# Design review: an antibody Fv against the toxin RelE

The binder covered a face of the bacterial addiction module toxin RelE made of helices, the loop between them and neighbouring strands. This surface mixed hydrophobic side chains with acidic, basic and polar ones. All structures and shifts in binding described here were computed, and none was measured.

Target sequence: MLKIEKGTKYAVVYTKAFLRDFRRLDKSDRYDLQKLHTIIQQLADGEILDASPRHHRLHGDMQGFFECHIQGDWLLVYERREKELILVAQRTGTHSALFG

Starting design: VH: EVQLQESGPSLVKPSQTLSLTCSVTGDSVSRMYLSWIRKFPGNKLEYMGYIDSKGNTYYHPSLKSRISITRDTSKNQYYLQLNSVTTEDTATYYCARHNRPYWGQGTSVTVSS VL: DIVLTQSPATLSVTPGDSVSLSCRASQSVLLMRHWYQQKSHESPRLLIKYLLFLESGIPSRFSGSGSGTDFTLSINSVETEDFGMYFCQQDFGSQDTFGGGTKLEIK

This is the structural model for those sequences.
Amino acid sequence: MLKIEKGTKYAVVYTKAFLRDFRRLDKSDRYDLQKLHTIIQQLADGEILDASPRHHRLHGDMQGFFECHIQGDWLLVYERREKELILVAQRTGTHSALFG
Amino acid sequence: EVQLQESGPSLVKPSQTLSLTCSVTGDSVSRMYLSWIRKFPGNKLEYMGYIDSKGNTYYHPSLKSRISITRDTSKNQYYLQLNSVTTEDTATYYCARHNRPYWGQGTSVTVSS
Amino acid sequence: DIVLTQSPATLSVTPGDSVSLSCRASQSVLLMRHWYQQKSHESPRLLIKYLLFLESGIPSRFSGSGSGTDFTLSINSVETEDFGMYFCQQDFGSQDTFGGGTKLEIK
Repeated sequence: MLKIEKGTKYAVVYTKAFLRDFRRLDKSDRYDLQKLHTIIQQLADGEILDASPRHHRLHGDMQGFFECHIQGDWLLVYERREKELILVAQRTGTHSALFG
Repeated sequence: EVQLQESGPSLVKPSQTLSLTCSVTGDSVSRMYLSWIRKFPGNKLEYMGYIDSKGNTYYHPSLKSRISITRDTSKNQYYLQLNSVTTEDTATYYCARHNRPYWGQGTSVTVSS
Repeated sequence: DIVLTQSPATLSVTPGDSVSLSCRASQSVLLMRHWYQQKSHESPRLLIKYLLFLESGIPSRFSGSGSGTDFTLSINSVETEDFGMYFCQQDFGSQDTFGGGTKLEIK
């Protein structure tokens, strides 16, 4: 798990699952990964995306996490831990790849 | 495997337009993000811009008024045009897939009277 | 533009030494940081992608690490084929930028 500190309100932490998802998207060469990191930066800076219809609380195995649309069907699953001031990037990919 | 090869003139006069071609094999240009990068004397690298798989272009702000990146899917080629060149545009020009992994071998262009 | 500052400018080593090359970004670039090698008369070759991922065909003696705005390319036990230029790159901002390079040369 990689933690990136400095320059943001929340330190960013990437899970092993996120890194596997991320590498899959990169190898497909069909995704603009800059857009993903722009959203992560906004969340790590403490920006609120609650006005977007694509910002939703998740349930089930991912209870307590949020999803955010990057573009079309492409999602980021994340969690902001306010006490620790960390942003955890949990998963990323298409809705069907993440939720089946 | 994807391969890229630059072609074009090695010498261009000031105020003229530099035109370079990148020939692509191994995959269609319509499925790739394709960029132009140049290396100045002294080993400074400058990212010039790219064309995405939908045909949208993104240029370095310092070049925006004089650069054009285009493609021809039937020939599987993409192109650089740089207008109104000066001696400061002397560089080795590379075509590359945007964000790697592999670049063309590069073509040296000198801008001189 | 995001500025990448590489250090040192030149690193002189004997084959078998282990070395680290540094890059510092003027702002956070998250995972969008990469390392290239360019040998004389060759095109740049990608070594490390997204801070951590070793490209296919690159020897395991190369590794990447970093946190915050700092990131490092490490070479464990330098071999004679490793001498040349090394560039860091970021593609987080609106424009890709490169560091000024580090020359790895034989002592």

H: and L: mark the binder's heavy and light chains, and unprefixed residues belong to the target. Numbering is sequential along each chain.

At the start, CDR-L1 lay against V12, Y14 and the helix around H37, which CDR-L3 also reached. CDR-L2 covered L19, F22, R23 and D26, while L:K49 and H:R97 formed salt bridges with D26 and D29, respectively.

## 1. H:M32->R

Predicted binding improved after H:M32->R. The CDR-H1 methionine had no lasting contact, whereas arginine lay against D29 in the target's loop and formed a salt bridge with it. Pairing opposite charges probably explained the gain, and this variant became the baseline.

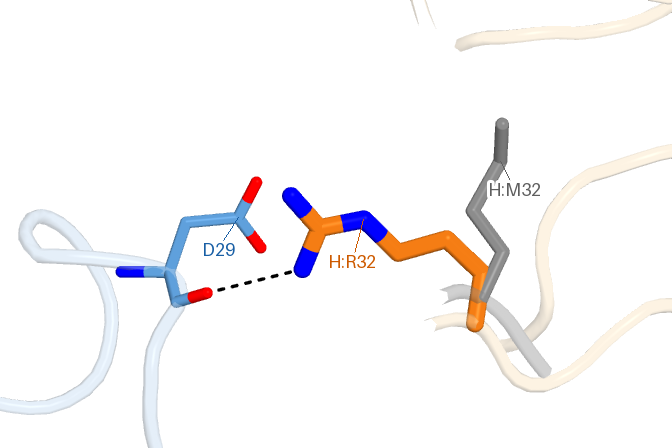
H:M32->R beside D29, with the old binder laid onto the new pose, the old side chain gray, the new one orange and the target blue. Here and below, any dashes link polar atoms that lie close in one sampled model; the text goes by what most predictions agree on, which may be fewer bonds.

## 2. L:L54->N + L:D91->Q

With L:L54->N + L:D91->Q, modelled binding stayed about level. Asparagine gave up a marginal CDR-L2 contact with R23. Glutamine in CDR-L3 kept the backbone hydrogen bond to Q34, a kind of bond that need not depend on the side chain. Elsewhere, H:R100 lost its salt bridge to D29 and L:L51 left L2, without evident cost. The baseline was retained.

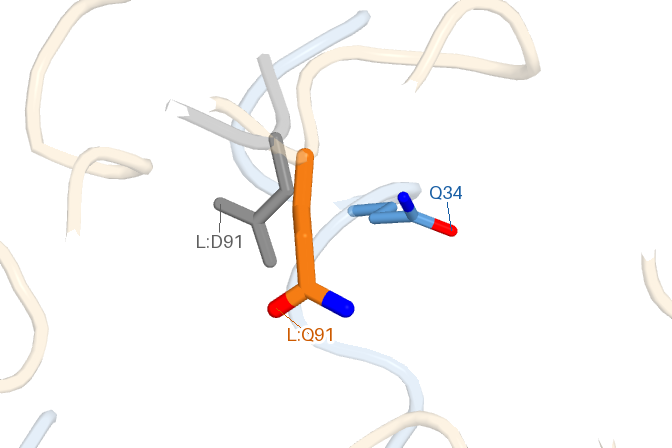
L:D91->Q beside Q34.

## 3. L:M32->L + L:R33->Y

For L:M32->L + L:R33->Y, the prediction was greatly reduced binding. The CDR-L1 methionine had rested against Q34 and H37, but leucine reached only H37. Tyrosine lost the arginine's faint contact with I4, and L:L51 left L2. A branched side chain may have followed the helix less well, although the removed charge could also have mattered. Neither change was kept.

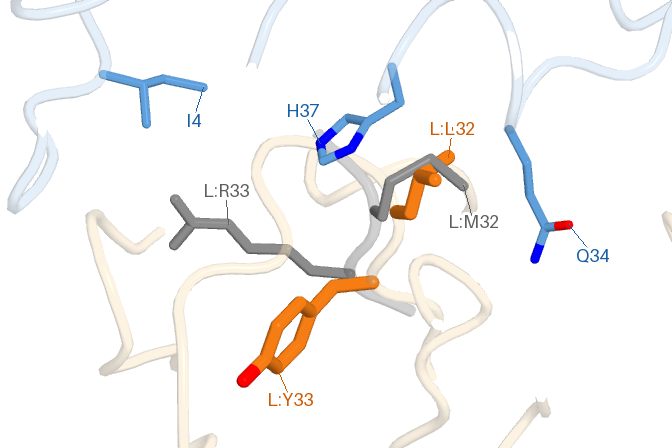
L:M32->L + L:R33->Y with I4, Q34 and H37.

## 4. L:M32->F

The computed effect of L:M32->F was unfavorable for binding. Phenylalanine kept Q34 and H37 and added L33, and L:L51 gained I4. However, L:L30 lost Q41, L:L31 lost H37, and H:R100 lost its hydrogen bond to the D26 backbone. In this setting, the rigid ring may have gained contact at its neighbours' expense. The change was set aside.

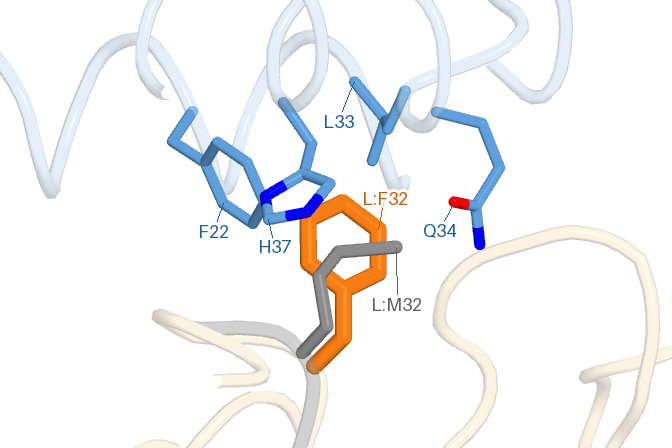
L:M32->F among F22, L33, Q34 and H37.

## 5. H:R100->I + L:L54->F

Compared with the baseline, H:R100->I + L:L54->F was predicted to reduce affinity. The CDR-H3 arginine had formed salt bridges with D26 and D29 and a hydrogen bond to the D26 backbone, while isoleucine held no stable contact. Phenylalanine, like leucine, only grazed R23. New polar contacts from H:N99 to D29 and from L:R33 and L:G68 to E5 did not compensate, and L:L51 left L2. The lost charge was the likeliest cause, though it was not isolated. The baseline stood.

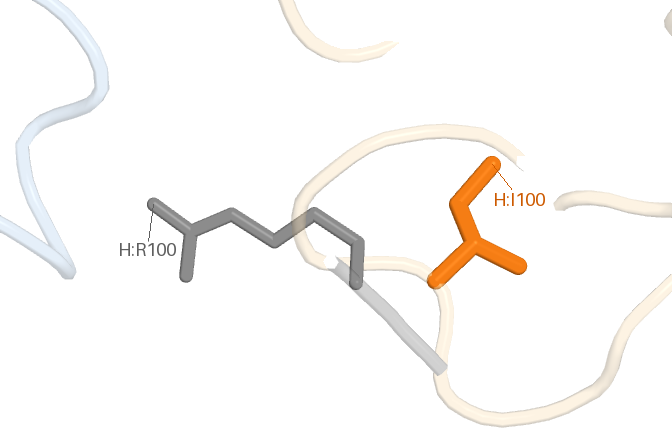
H:R100->I, with the old binder laid onto the new pose and no target residue near enough to draw.

## 6. H:R100->K + L:L30->M

Predicted binding remained comparable after H:R100->K + L:L30->M. Lysine preserved the salt bridges to D26 and D29 without the backbone hydrogen bond, suggesting that charge was what mattered there. In CDR-L1, methionine kept H37, I40 and Q41 but traded V12 for contact with E5, including a backbone hydrogen bond. The pair was not carried forward.

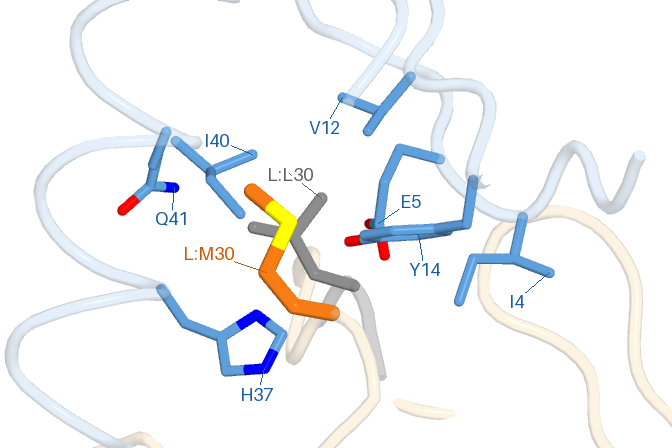
L:L30->M with nearby residues including E5, V12, H37, I40 and Q41.

## 7. L:Y50->W

With L:Y50->W, modelled binding went down sharply. Both rings at this CDR-L2 position contacted F22, D26 and L33, so the contacts did not explain the loss. The larger indole may have fitted poorly between the helices. Tyrosine stayed.

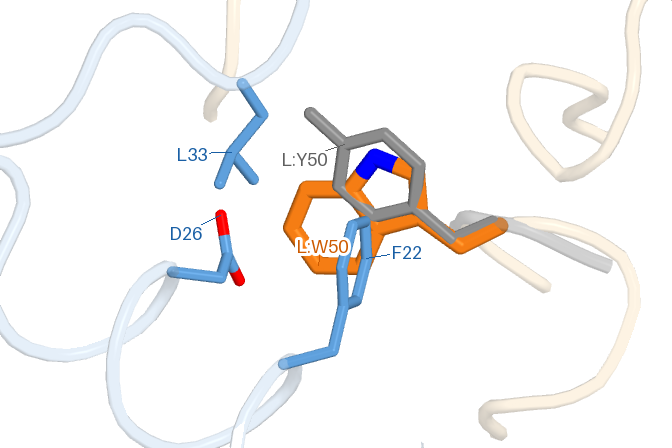
L:Y50->W with F22, D26 and L33.

## 8. H:R32->K

For H:R32->K, the prediction was essentially unchanged binding. Lysine kept the salt bridge to D29 without arginine's close packing, while H:R100 lost its own bridge to D29 and its bond to the D26 backbone. Either positive side chain appeared adequate at H:32, and the baseline kept arginine.

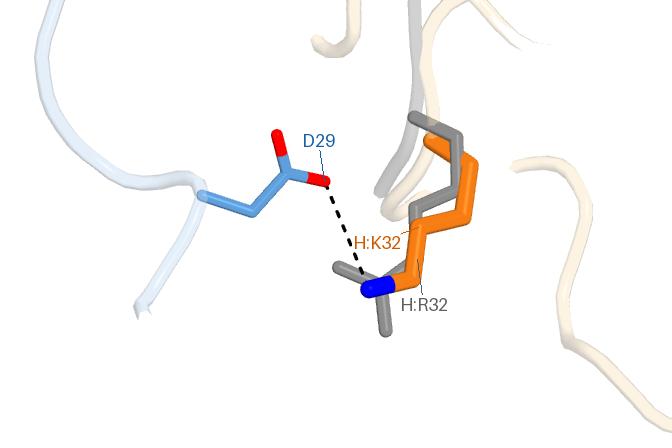
H:R32->K beside D29, with the old binder laid onto the new pose.

## 9. L:L30->M + L:L54->Y

The computed effect of L:L30->M + L:L54->Y was unfavorable for binding. Methionine here retained V12 and Q41 but lost H37 and I40, and tyrosine remained at the fringe of R23. Thinner coverage of the helix was a plausible cause. However, methionine had sat differently in variant 6, so it could not be blamed alone. Both changes were dropped.

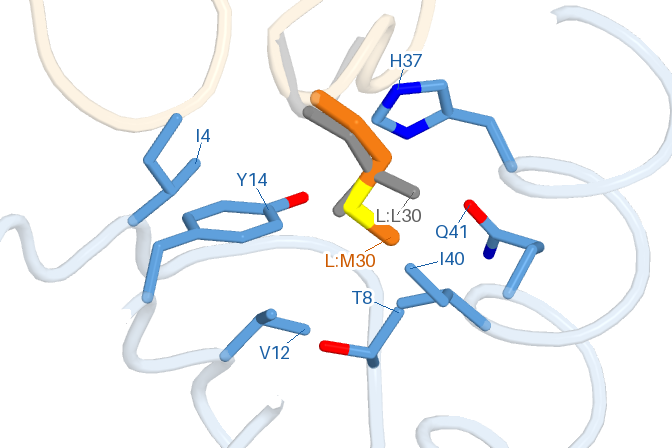
L:L30->M with nearby residues including V12, H37, I40 and Q41.

## 10. H:Y33->R + L:L31->F

Relative to the baseline, H:Y33->R + L:L31->F was predicted to lower affinity. The CDR-H1 tyrosine had rested on D32, whereas arginine only brushed Q34. Phenylalanine in CDR-L1 kept Y14 and F22 but exchanged H37 for F18. Around it, L:L30 shifted from Q41 to E5, L:L51 moved from L2 to K3, and L:R33 gained a salt bridge to E5. The ring may have drawn CDR-L1 off the H37 helix, but either change could have been responsible. Neither was adopted.

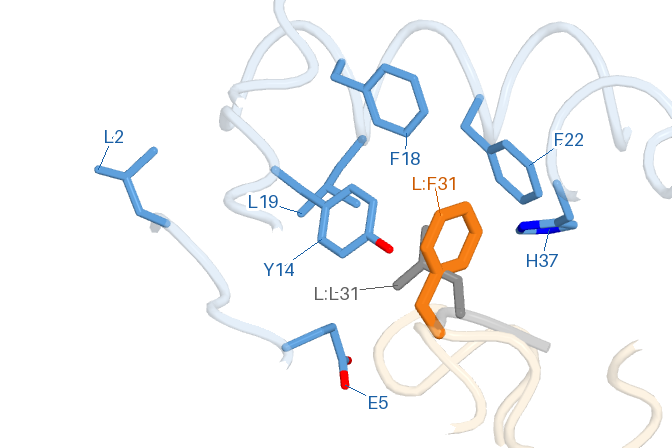
L:L31->F with nearby residues including Y14, F18, F22 and H37.

## 11. H:R32->N

Predicted binding deteriorated after H:R32->N. The short, neutral asparagine scarcely reached D29 and could not form a salt bridge. H:R100 also lost its bond to the D26 backbone, and L:L30 lost Q41. Together with methionine and lysine, this result suggested that H:32 needed a long, positively charged side chain. Arginine remained.

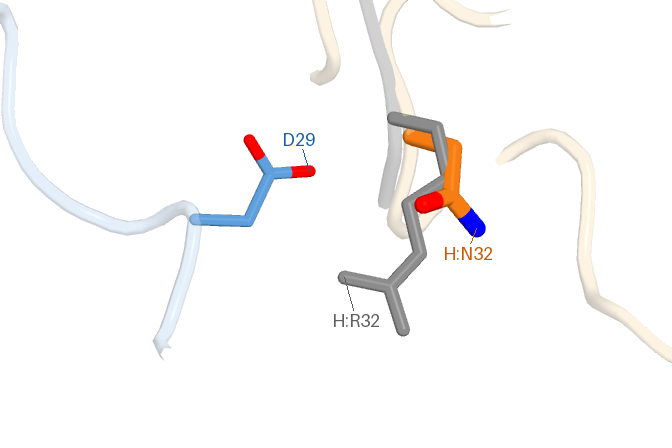
H:R32->N beside D29, with the old binder laid onto the new pose.

## 12. L:L30->M + L:L51->W

With L:L30->M + L:L51->W, modelled binding fell steeply. Methionine lost I40 but gained E5, including a backbone hydrogen bond. In CDR-L2, tryptophan lay against K3 instead of the hydrophobic L2. Because methionine had been tolerated in variant 6, the bulky tryptophan beside the strand was the stronger suspect, though it was never tested alone. The baseline was unchanged.

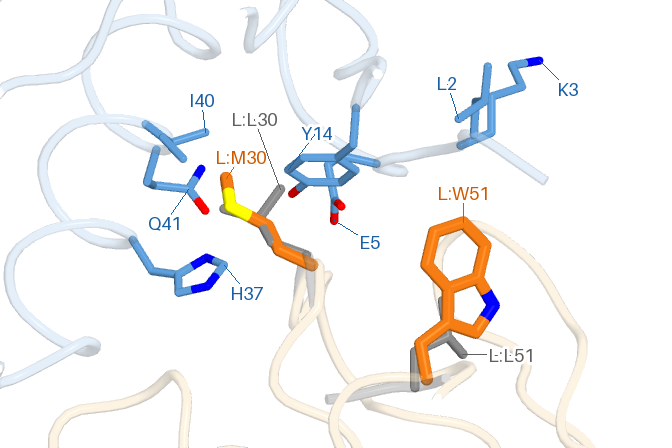
L:L30->M + L:L51->W with nearby residues including L2, K3, E5 and I40.

## 13. L:L30->V

For L:L30->V, the prediction was much weaker binding. Leucine had spanned V12, H37, I40 and Q41, but the valine variant could not be placed reliably on the target, leaving its contacts unknown. A shorter, beta-branched side chain may have failed to bridge strand and helix. Valine was rejected.

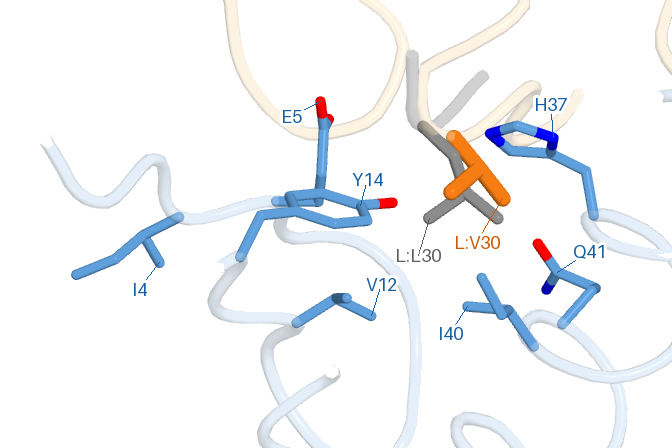
L:L30->V with nearby residues including V12, H37, I40 and Q41.

## 14. L:L30->Y + L:G93->N

The computed effect of L:L30->Y + L:G93->N was favorable for binding. Tyrosine kept all of leucine's partners and added E5, through both packing and a backbone hydrogen bond. In CDR-L3, asparagine made a backbone hydrogen bond to Q34, which glycine had only skimmed. L:D91 and L:S94 also gained hydrogen bonds to Q34, and L:L51 reached I4, although L:L31 lost H37. Broader packing and a richer polar network may both have helped, and the pair entered the baseline.

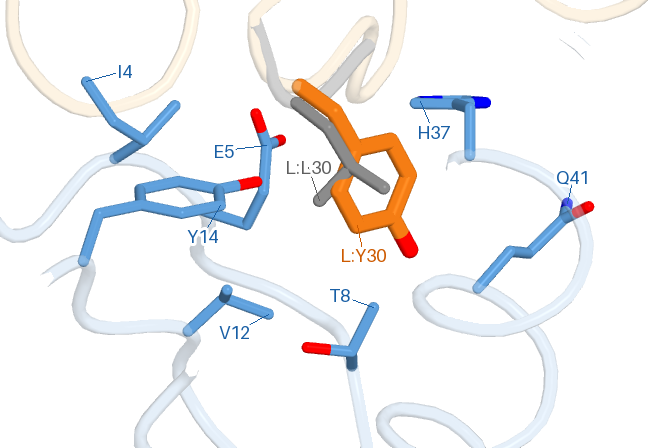
L:L30->Y with nearby residues including I4, E5, V12, H37 and Q41.

## 15. L:D91->Q + L:S94->G

Against the new baseline, L:D91->Q + L:S94->G was predicted to reduce affinity. Both positions kept their backbone bonds to Q34, but the aspartate's additional hydrogen bond disappeared, as did the bond from L:N93. L:L31 regained H37. Glutamine had been tolerated in variant 2, before this network formed, so there may now have been more to disrupt. Glycine could also have loosened the loop. Neither change was kept.

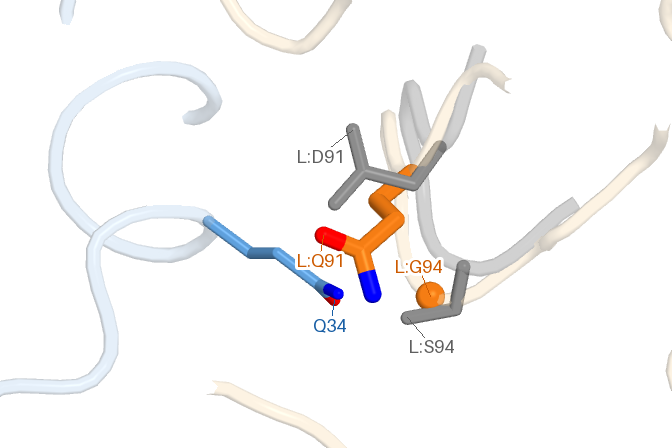
L:D91->Q + L:S94->G beside Q34.

## 16. L:M32->F + L:F92->L

Predicted binding improved after L:M32->F + L:F92->L. Phenylalanine again added L33 to Q34 and H37, while leucine in CDR-L3 kept H37 and released Q41. H:Y33 lost its contacts with D32, and H:R100 lost its salt bridge to D26, so contacts alone did not explain the gain. L:M32->F by itself had been unfavorable in variant 4. The smaller L:L92 may have made room for the ring near H37, but the baseline had also changed in between. Both changes were kept.

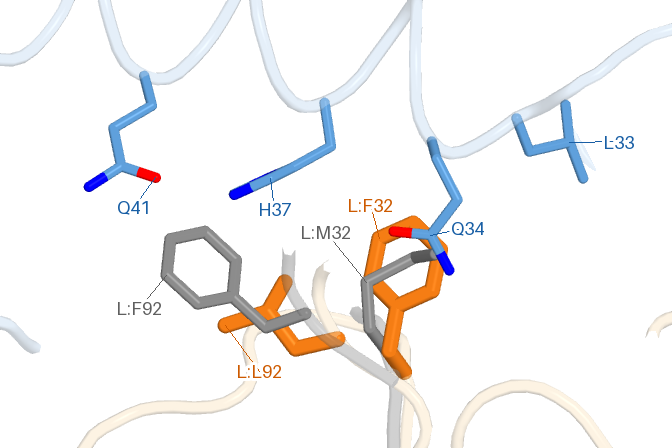
L:M32->F + L:F92->L with L33, Q34, H37 and Q41.

## The resulting design and the target's preferences

Variant 16 was the best overall, carrying H:M32->R + L:L30->Y + L:M32->F + L:F92->L + L:G93->N. It was predicted to bind far better than the start, and its interface was modelled with confidence.

Final design: VH: EVQLQESGPSLVKPSQTLSLTCSVTGDSVSRRYLSWIRKFPGNKLEYMGYIDSKGNTYYHPSLKSRISITRDTSKNQYYLQLNSVTTEDTATYYCARHNRPYWGQGTSVTVSS VL: DIVLTQSPATLSVTPGDSVSLSCRASQSVYLFRHWYQQKSHESPRLLIKYLLFLESGIPSRFSGSGSGTDFTLSINSVETEDFGMYFCQQDLNSQDTFGGGTKLEIK

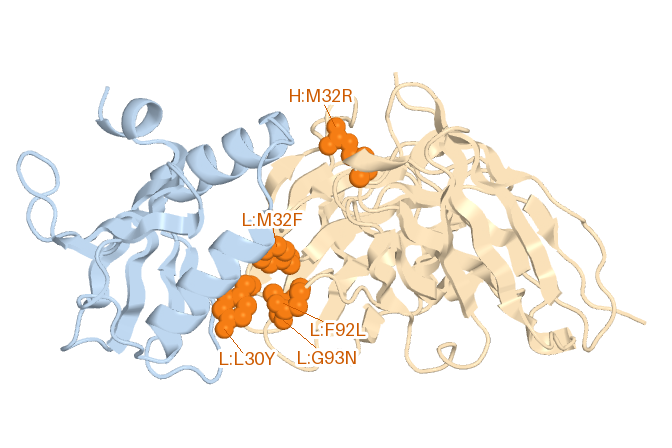
The whole final complex, with the target pale blue, the binder pale orange and side chains that differ from the start as orange spheres.

The predictions favored positive charge facing D26 and D29: arginine or lysine at H:32 and probably at H:100. The light chain supplied the hydrophobic contact, with L:Y30 across I4, V12 and H37, L:L31 against Y14, L19 and F22, and L:Y50 against F22, D26 and L33. Phenylalanine at L:32 was favored only in the design that also held L:L92, L:Y30 and L:N93. Q34 suited hydrogen bonding from CDR-L3, with L:D91 and L:N93 in place. L:K49 and L:F53 also remained in the interface but were never varied.

The predictions argued against a neutral residue at H:32, valine at L:30 and tryptophan at L:50. Less directly, paired changes warned against large aromatics at L:31 and L:51, removing the charge at H:100, and disturbing the hydrogen bonds around Q34.